Q: Which surface of the target, a blue (type 1) copper domain protein from Chloroflexota, does this antibody Fv cover?

A: Mostly loops, with a few adjoining strand residues. All structures and effects here are predicted, not measured.

Q: The target sequence is: MQEVSTDISRFTFEILDVPIGTTVTWTNRDGAPHTTTSGKPPNHTTGVWASGTLNLGDTFSITLDTAGEYSYFCEIHPGMTAKITVSGGG

The starting Fv is: VH: QVQLVQSGSELKKPGASVKVSCKASGYTFTKYVINWVRQAPGQGLEWMGWIIAKYDEPTYAQGFTGRFVFSLDTSVSTAYLQISSLKAEDTAVYYCARELIRRSSSGITSFGLDVWGQGTTVTVSS VL: DIQMTQSPSTLSASVGDRVTITCRASQSVRDKLAWYQQKPGKAPKLLIYKASSLQSGVPSRFSGSGSGTEFTLTISSLQPDDFATYYCQQTLVDPETFGQGTKLEIK

Backbone model:
């Protein structure tokens, strides 16, 4: 099982490319609160994950077992957007 | 040319307020983060916090969560620091500085505080 | 908060010397570290970001190294213009704390 740590910093998410089965862990490095929520702003959530509010130092993890592209955003700051590409399986 | 030009030095009495301006030129103001840094006489640099133009949202270090307010006016590419209820211990040079944050395949990179204002000395004495 | 401790607090050196200034973090900041130079009465000037990346316009005699909790700034051959105070800053997590400074003086 591969694990990837990713920061939320300066109101910015990382763009990730990971293999199937990767556990991704976000850490909030900002004093401001954020979420990591699969989907697109302002409210098109997909339900694959939703962290809820992450305060400074809080973390959230999910394991992604299905190949595809997963858009995600911060529900508090909808202009914060990124993507995880999960590759493999074929 | 890229620059941040701050307003002039201020002499104030305890209890007054001051508003320091920081005008940007030569770059796209909203693509950078503005940090505020304090330097008391004879002391080192102290990070006060920052403000993101894209979200008009300030973040303060713990010692600066009360009487200190960061703001922006993007129409004139200017950041502001307001200090209310001034105390003698607020005597310092106050700097604004810009910061570029980029994301890449290797993560999120801060390019540091690459351009600084010239500093504004605030002196608080009775 | 991450504490940033520089050593030495004051360093005396001669033109031509190789100078090393150390910055230690109380917990890992990975490579999220910047170095600044400040002369009296002037604003700081960025030298290094991301621990080892040289800022544009900074002379190549300056270099940075380290990761995690231990970082160094090296000046390979000291010049008269290099006498100043040097600060490190961690840029991983809020608050983005500075070290206390290292004053580099002429011997």
């Amino acid at each position: 099982m591969q694990e990837v740590s990713t920061d939320i910093s300066r109101f910015t998410f990382e763009i990730l490319d990971v293999p199937i089965g990767t556990t991704v862990t976000w850490t909030n490095r900002d004093g401001a609160p954020h979420t990591t929520t699969s989907g697109k702003p302002p409210n098109h959530t997909t339900g694959v994950w939703a962290s809820g509010t992450l305060n400074l130092g809080d973390t959230f993890s999910i394991t992604l077992d299905t190949a595809g592209e997963y858009s995600y955003f911060c529900e508090i700051h909808p202009g914060m957007t990124a993507k995880i590409t999960v590759s493999g399986g074929g | 040319q890229v620059q941040l030009v701050q307003s002039g030095s201020e002499l104030k009495k305890p209890g007054a307020s001051v508003k320091v301006s920081c005008k940007a030129s030569g770059y796209t103001f909203t693509k950078y983060v503005i940090n505020w840094v304090r330097q008391a006489p004879g002391q080192g640099l102290e990070w006060m916090g920052w403000i993101i133009a894209k979200y008009d949202e300030p973040t303060y270090a713990q010692g600066f969560t009360g009487r200190f307010v960061f703001s922006l006016d993007t129409s004139v590419s200017t950041a502001y620091l307001q200090i209310s209820s001034l105390k003698a211990e607020d005597t310092a040079v106050y700097y604004c500085a810009r910061e570029l944050i980029r994301r890449s395949s290797s993560g999120i990179t801060s390019f540091g505080l690459d351009v600084w204002g010239q500093g504004t000395t605030v002196t608080v004495s009775s | 908060d991450i504490q940033m401790t520089q050593s030495p607090s004051t360093l005396s050196a001669s033109v031509g010397d190789r100078v090393t200034i150390t910055c230690r973090a109380s917990q890992s900041v990975r490579d999220k570290l910047a170095w600044y130079q400040q002369k009296p009465g002037k604003a700081p000037k960025l030298l290094i970001y991301k621990a080892s990346s040289l800022q544009s316009g900074v002379p190549s005699r300056f270099s940075g190294s380290g990761s995690g909790t231990e970082f160094t700034l090296t000046i390979s051959s000291l010049q008269p213009d290099d006498f100043a105070t040097y600060y490190c800053q961690q840029t991983l997590v809020d608050p983005e704390t500075f070290g206390q400074g290292t004053k580099l003086e002429i011997k």

How are residues identified?

A: Numbering runs sequentially along each chain. Antibody residues are marked heavy or light; all others are the target's.

Q: Is binding lower or higher after heavy Y55→L, R103→H, G107→A and I108→L?

A: Far lower, by prediction, with no reliable pose. Originally, heavy Y55 in CDR-H2 touches F11 and H77 and hydrogen-bonds to the G79 and M80 backbone. Heavy R103 in CDR-H3 bonds to the F13 and T81 backbone. Leucine has no hydroxyl and histidine less reach, which may explain the drop, though no swap is isolated.

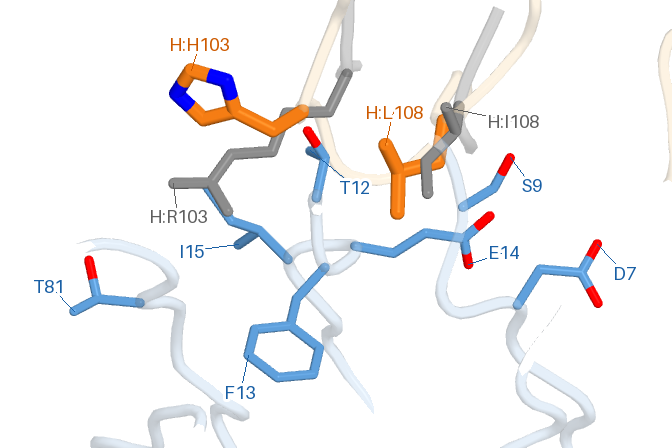
Heavy R103→H and I108→L near T12, F13 and T81, with old side chains gray, new ones orange and target residues blue. Each close-up shows one of several predicted models, with close polar atoms joined by dashes; the text counts only contacts that most of the models share.

Q: Are heavy W50→T, Y55→D, E57→I and I108→L likely to hurt the interaction?

A: Yes, badly; no dependable complex is predicted. Heavy W50, Y55 and E57 surround F11, and heavy E57 hydrogen-bonds to H77. Removing both aromatic rings and that acid plausibly dismantles the pocket.

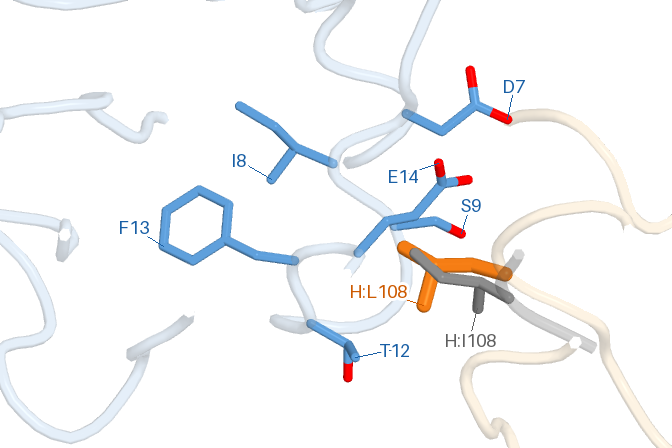
Heavy I108→L near T12 and E14, with the variant laid onto the earlier pose.

Q: Do heavy Y55→Q, E99→D, R103→V and I108→N improve binding?

A: No, a large predicted regression, with placement uncertain. Heavy E99 forms a salt bridge with R10, which shorter aspartate may struggle to reach. The side chains bonding to the F13 and M80 backbone change too, so blame cannot be assigned.

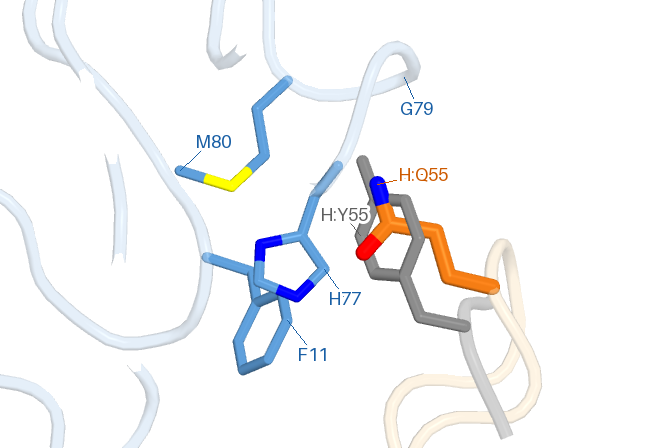
Heavy Y55→Q beside F11, H77, G79 and M80.

Q: Is the variant with heavy S104→D and light T91→L a downgrade?

A: No, a predicted upgrade, and it becomes the baseline. Heavy position 104 has no steady target contact either way. In CDR-L3, light L91 grazes S9 and R10, where threonine made no lasting contact. Light L92 gains contact with D7 and a backbone hydrogen bond to S9, while heavy W50 leaves D30. The leucine may help seat its loop.

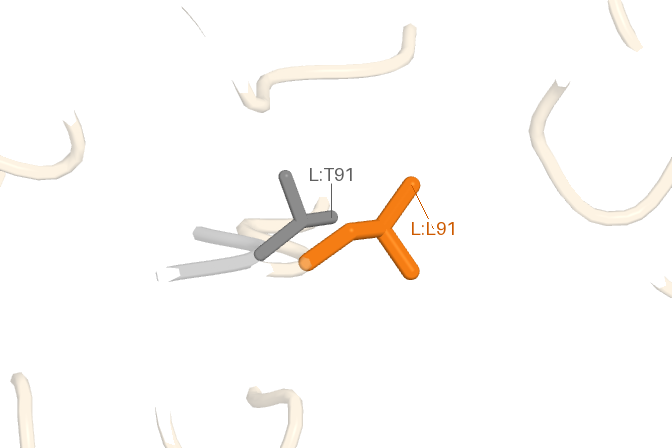
Light T91→L, with no target residue close enough to draw.

Q: Do heavy I108→T and light E96→Y make a stronger or weaker candidate?

A: Weaker, the prediction suggests. Heavy position 108 shifts from T12 and E14 to R10, and light position 96 trades its R10 salt bridge for a hydrogen bond. Light L92 also loses D7 and R29, and heavy E57 stops packing against H77. These scattered losses may matter more than either side chain's own contacts.

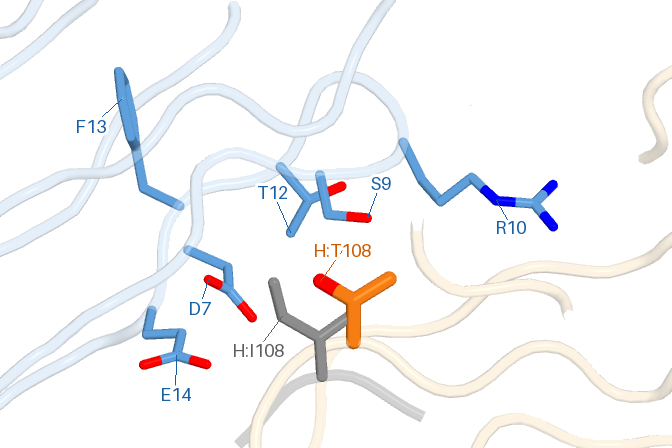
Heavy I108→T near R10, T12 and E14.

Q: Gain, loss or no change from heavy I52→Y and I108→T?

A: A large predicted loss, without a trustworthy pose. Heavy I52 rests against F11, where a bulky tyrosine could crowd the neighboring rings. Threonine also offers T12 and E14 less nonpolar surface.

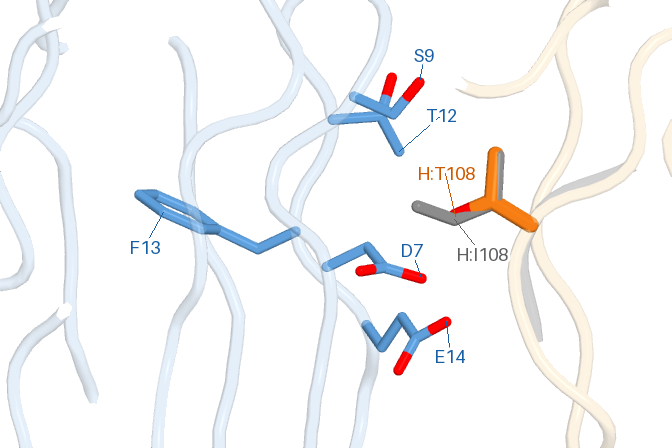
Heavy I108→T near T12, F13 and E14.

Q: Is binding lower or higher with heavy R103→E and I108→T plus light V93→A and E96→H?

A: Much lower, as modelled. Heavy E103 keeps only T12, losing E14, I15 and both backbone bonds. Glutamate cannot donate hydrogen bonds as arginine does, and E14 may repel it. Light H96 loses the R10 salt bridge and heavy T108 only skims the target, while light A93 still touches R29.

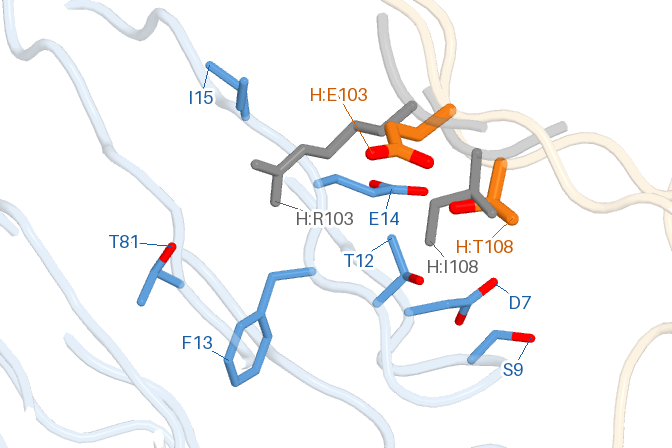
Heavy R103→E and I108→T near T12, F13, E14 and T81.

Q: Would heavy Y55→M, T59→L and G107→I with light L92→S hurt?

A: Yes, severely, with no convincing pose predicted. Methionine lacks the hydroxyl for bonding to M80, and serine offers less packing against D7 and R29. Heavy T59 and G107 only brush the target, so larger replacements might also crowd it.

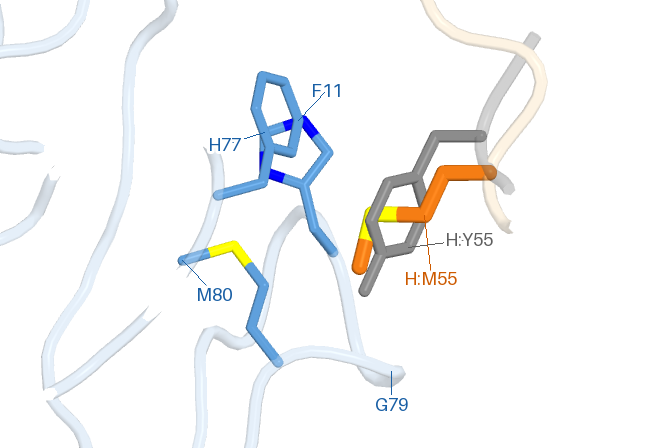
Heavy Y55→M beside F11, H77, G79 and M80.

Q: Are heavy R103→G and light L92→Y an improvement?

A: No, a steep computed regression, and the pose is unresolved. Glycine removes the whole side chain reaching F13 and T81. Tyrosine may also fit poorly where light L92 meets D7 and R29.

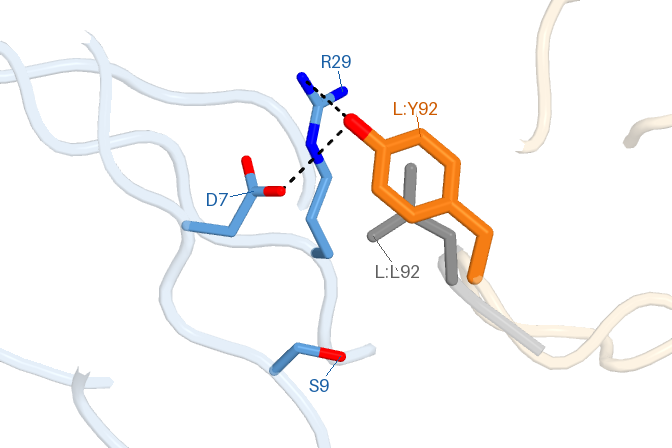
Light L92→Y near D7, S9 and R29.

Q: Should heavy D104→S and I108→T with light S53→T and E96→D count as a downgrade?

A: No, essentially a lateral move in prediction, so the baseline stays. Heavy position 104 and light position 53 remain off the interface. Light D96 keeps the R10 salt bridge, and light L91 settles against R10. Heavy T108 loses T12 and E14, suggesting that this packing is dispensable here.

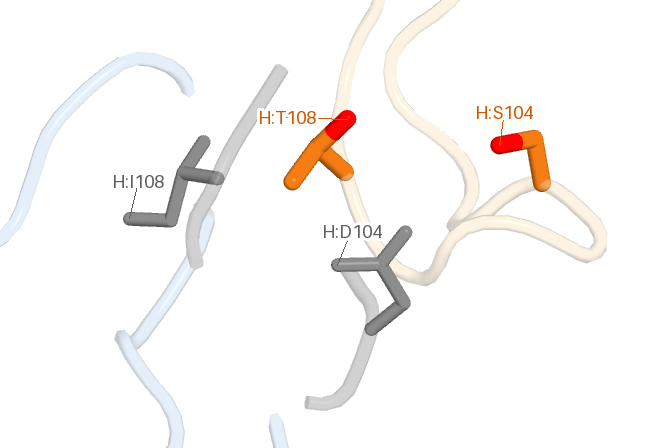
Heavy I108→T and D104→S, with the old binder laid onto the new pose and no target residue close enough to draw.

Q: Stronger or weaker with heavy S105→P and S110→A plus light V93→A and E96→Y?

A: Stronger, the prediction suggests, and this becomes the baseline. Light Y96 gives up the salt bridge and only brushes S9, R10, R29 and D30, while light A93 keeps R29. Light L91 gains a backbone bond to R10, light D94 reaches L56 and heavy T59 meets G31. However, light L92 loses D7 and S9, and heavy W50 loses F11.

Heavy A110 grazes R10 as serine did. Heavy P105 makes no steady contact but might stiffen CDR-H3. Since light E96→Y also appears in a weaker variant, it cannot simply take the credit.

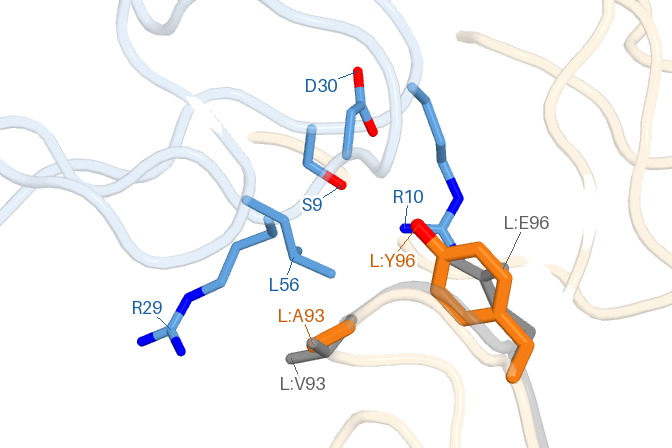
Light E96→Y and V93→A near R10, R29, D30 and L56.

Q: Gain, loss or no change from heavy W50→K and I52→V?

A: A large predicted loss, with no settled pose. Lysine replaces a ring lying against R10 with a like charge, and valine offers F11 less surface. Either could contribute.

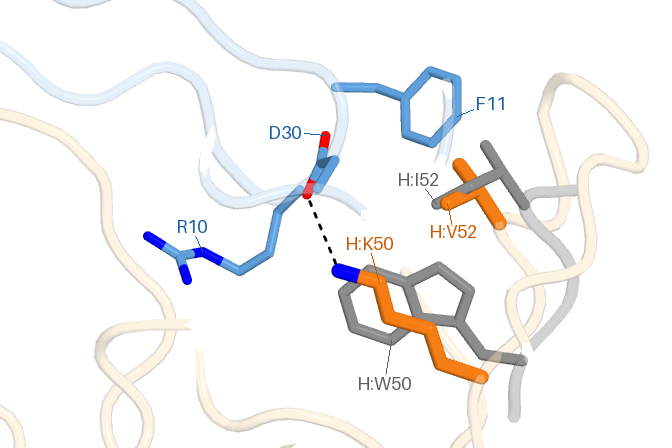
Heavy W50→K and I52→V near R10, F11 and D30.

Q: Is binding lower or higher after heavy W50→P and E57→D?

A: Far lower, as computed. Heavy D57 keeps F11 and the H77 hydrogen bond, though it packs less against H77. Heavy P50 loses R10 altogether. The missing ring, or proline distorting the strand, seems the likelier cause.

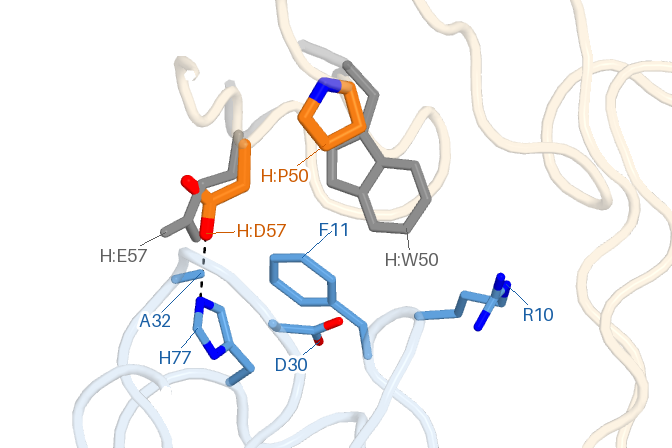
Heavy E57→D and W50→P near R10, F11 and H77.

Q: Are heavy R103→K and light Y96→E likely to hurt?

A: Yes, greatly, by prediction. Heavy K103 keeps T12, I15 and the T81 bond but loses E14 and the F13 bond, so positive charge alone may not replace arginine's branched tip. Light E96 restores the R10 salt bridge, but light D94 leaves L56 and sits near the like-charged D30.

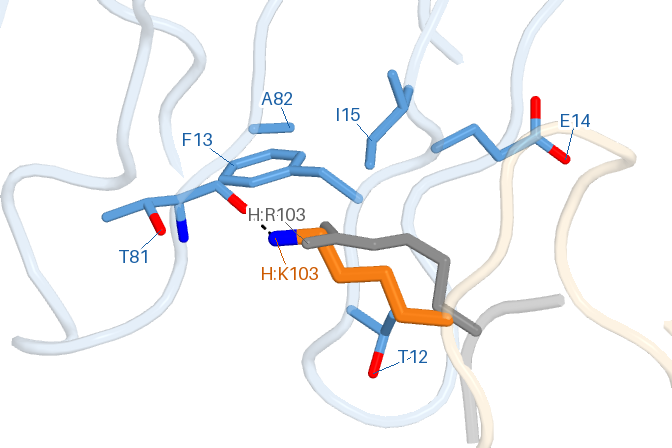
Heavy R103→K near T12, F13, E14 and T81.

Q: Do heavy I108→G and light Y96→D represent an improvement?

A: No, a predicted regression. Heavy G108 loses T12 and F13 and only grazes E14. Light D96 forms a salt bridge with R10, but heavy Y55 loses M80 and heavy R103 loses T12, suggesting a looser heavy-chain grip.

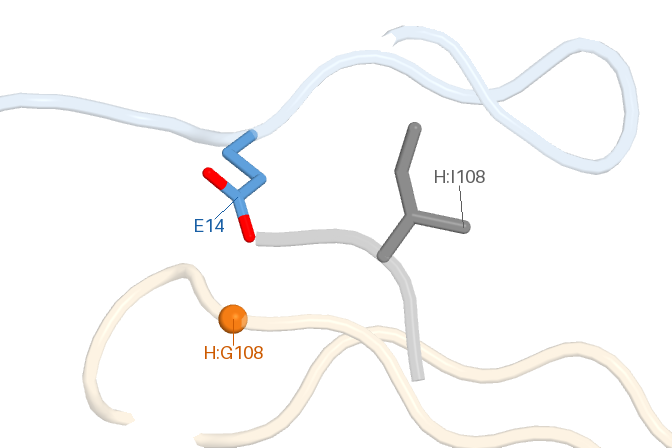
Heavy I108→G near E14, with the old binder laid onto the new pose.

Q: Which design is best overall?

A: The one carrying heavy S104→D, S105→P and S110→A with light T91→L, V93→A and E96→Y. Its predicted binding is far better than the start's, with moderate confidence in the interface.

Its sequence is: VH: QVQLVQSGSELKKPGASVKVSCKASGYTFTKYVINWVRQAPGQGLEWMGWIIAKYDEPTYAQGFTGRFVFSLDTSVSTAYLQISSLKAEDTAVYYCARELIRRDPSGITAFGLDVWGQGTTVTVSS VL: DIQMTQSPSTLSASVGDRVTITCRASQSVRDKLAWYQQKPGKAPKLLIYKASSLQSGVPSRFSGSGSGTEFTLTISSLQPDDFATYYCQQLLADPYTFGQGTKLEIK

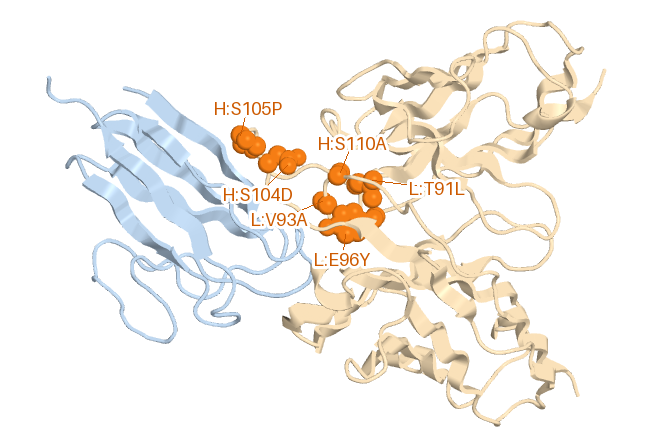
The final complex, with the target pale blue, the binder pale orange and changed side chains as orange spheres.

Q: What does this target want from a binder?

A: The predictions favor enclosing R10 with aromatic heavy W50, nonpolar heavy I101 and acidic heavy E99. Around F11 they favor compact, nonpolar heavy I52, heavy Y55 bonding to the M80 backbone, and acidic heavy E57 bonding to H77. Heavy R103 supplies long-reaching donors for the F13 and T81 backbone.

On the light chain, they favor leucines at 91 and 92, with D94 bonding to the backbone of R29 and G31. Light position 96 need not be acidic, and heavy position 108 sometimes tolerates threonine.

They argue against replacing heavy W50, I52, Y55 or R103. Every variant doing so fares far worse, although each includes other swaps.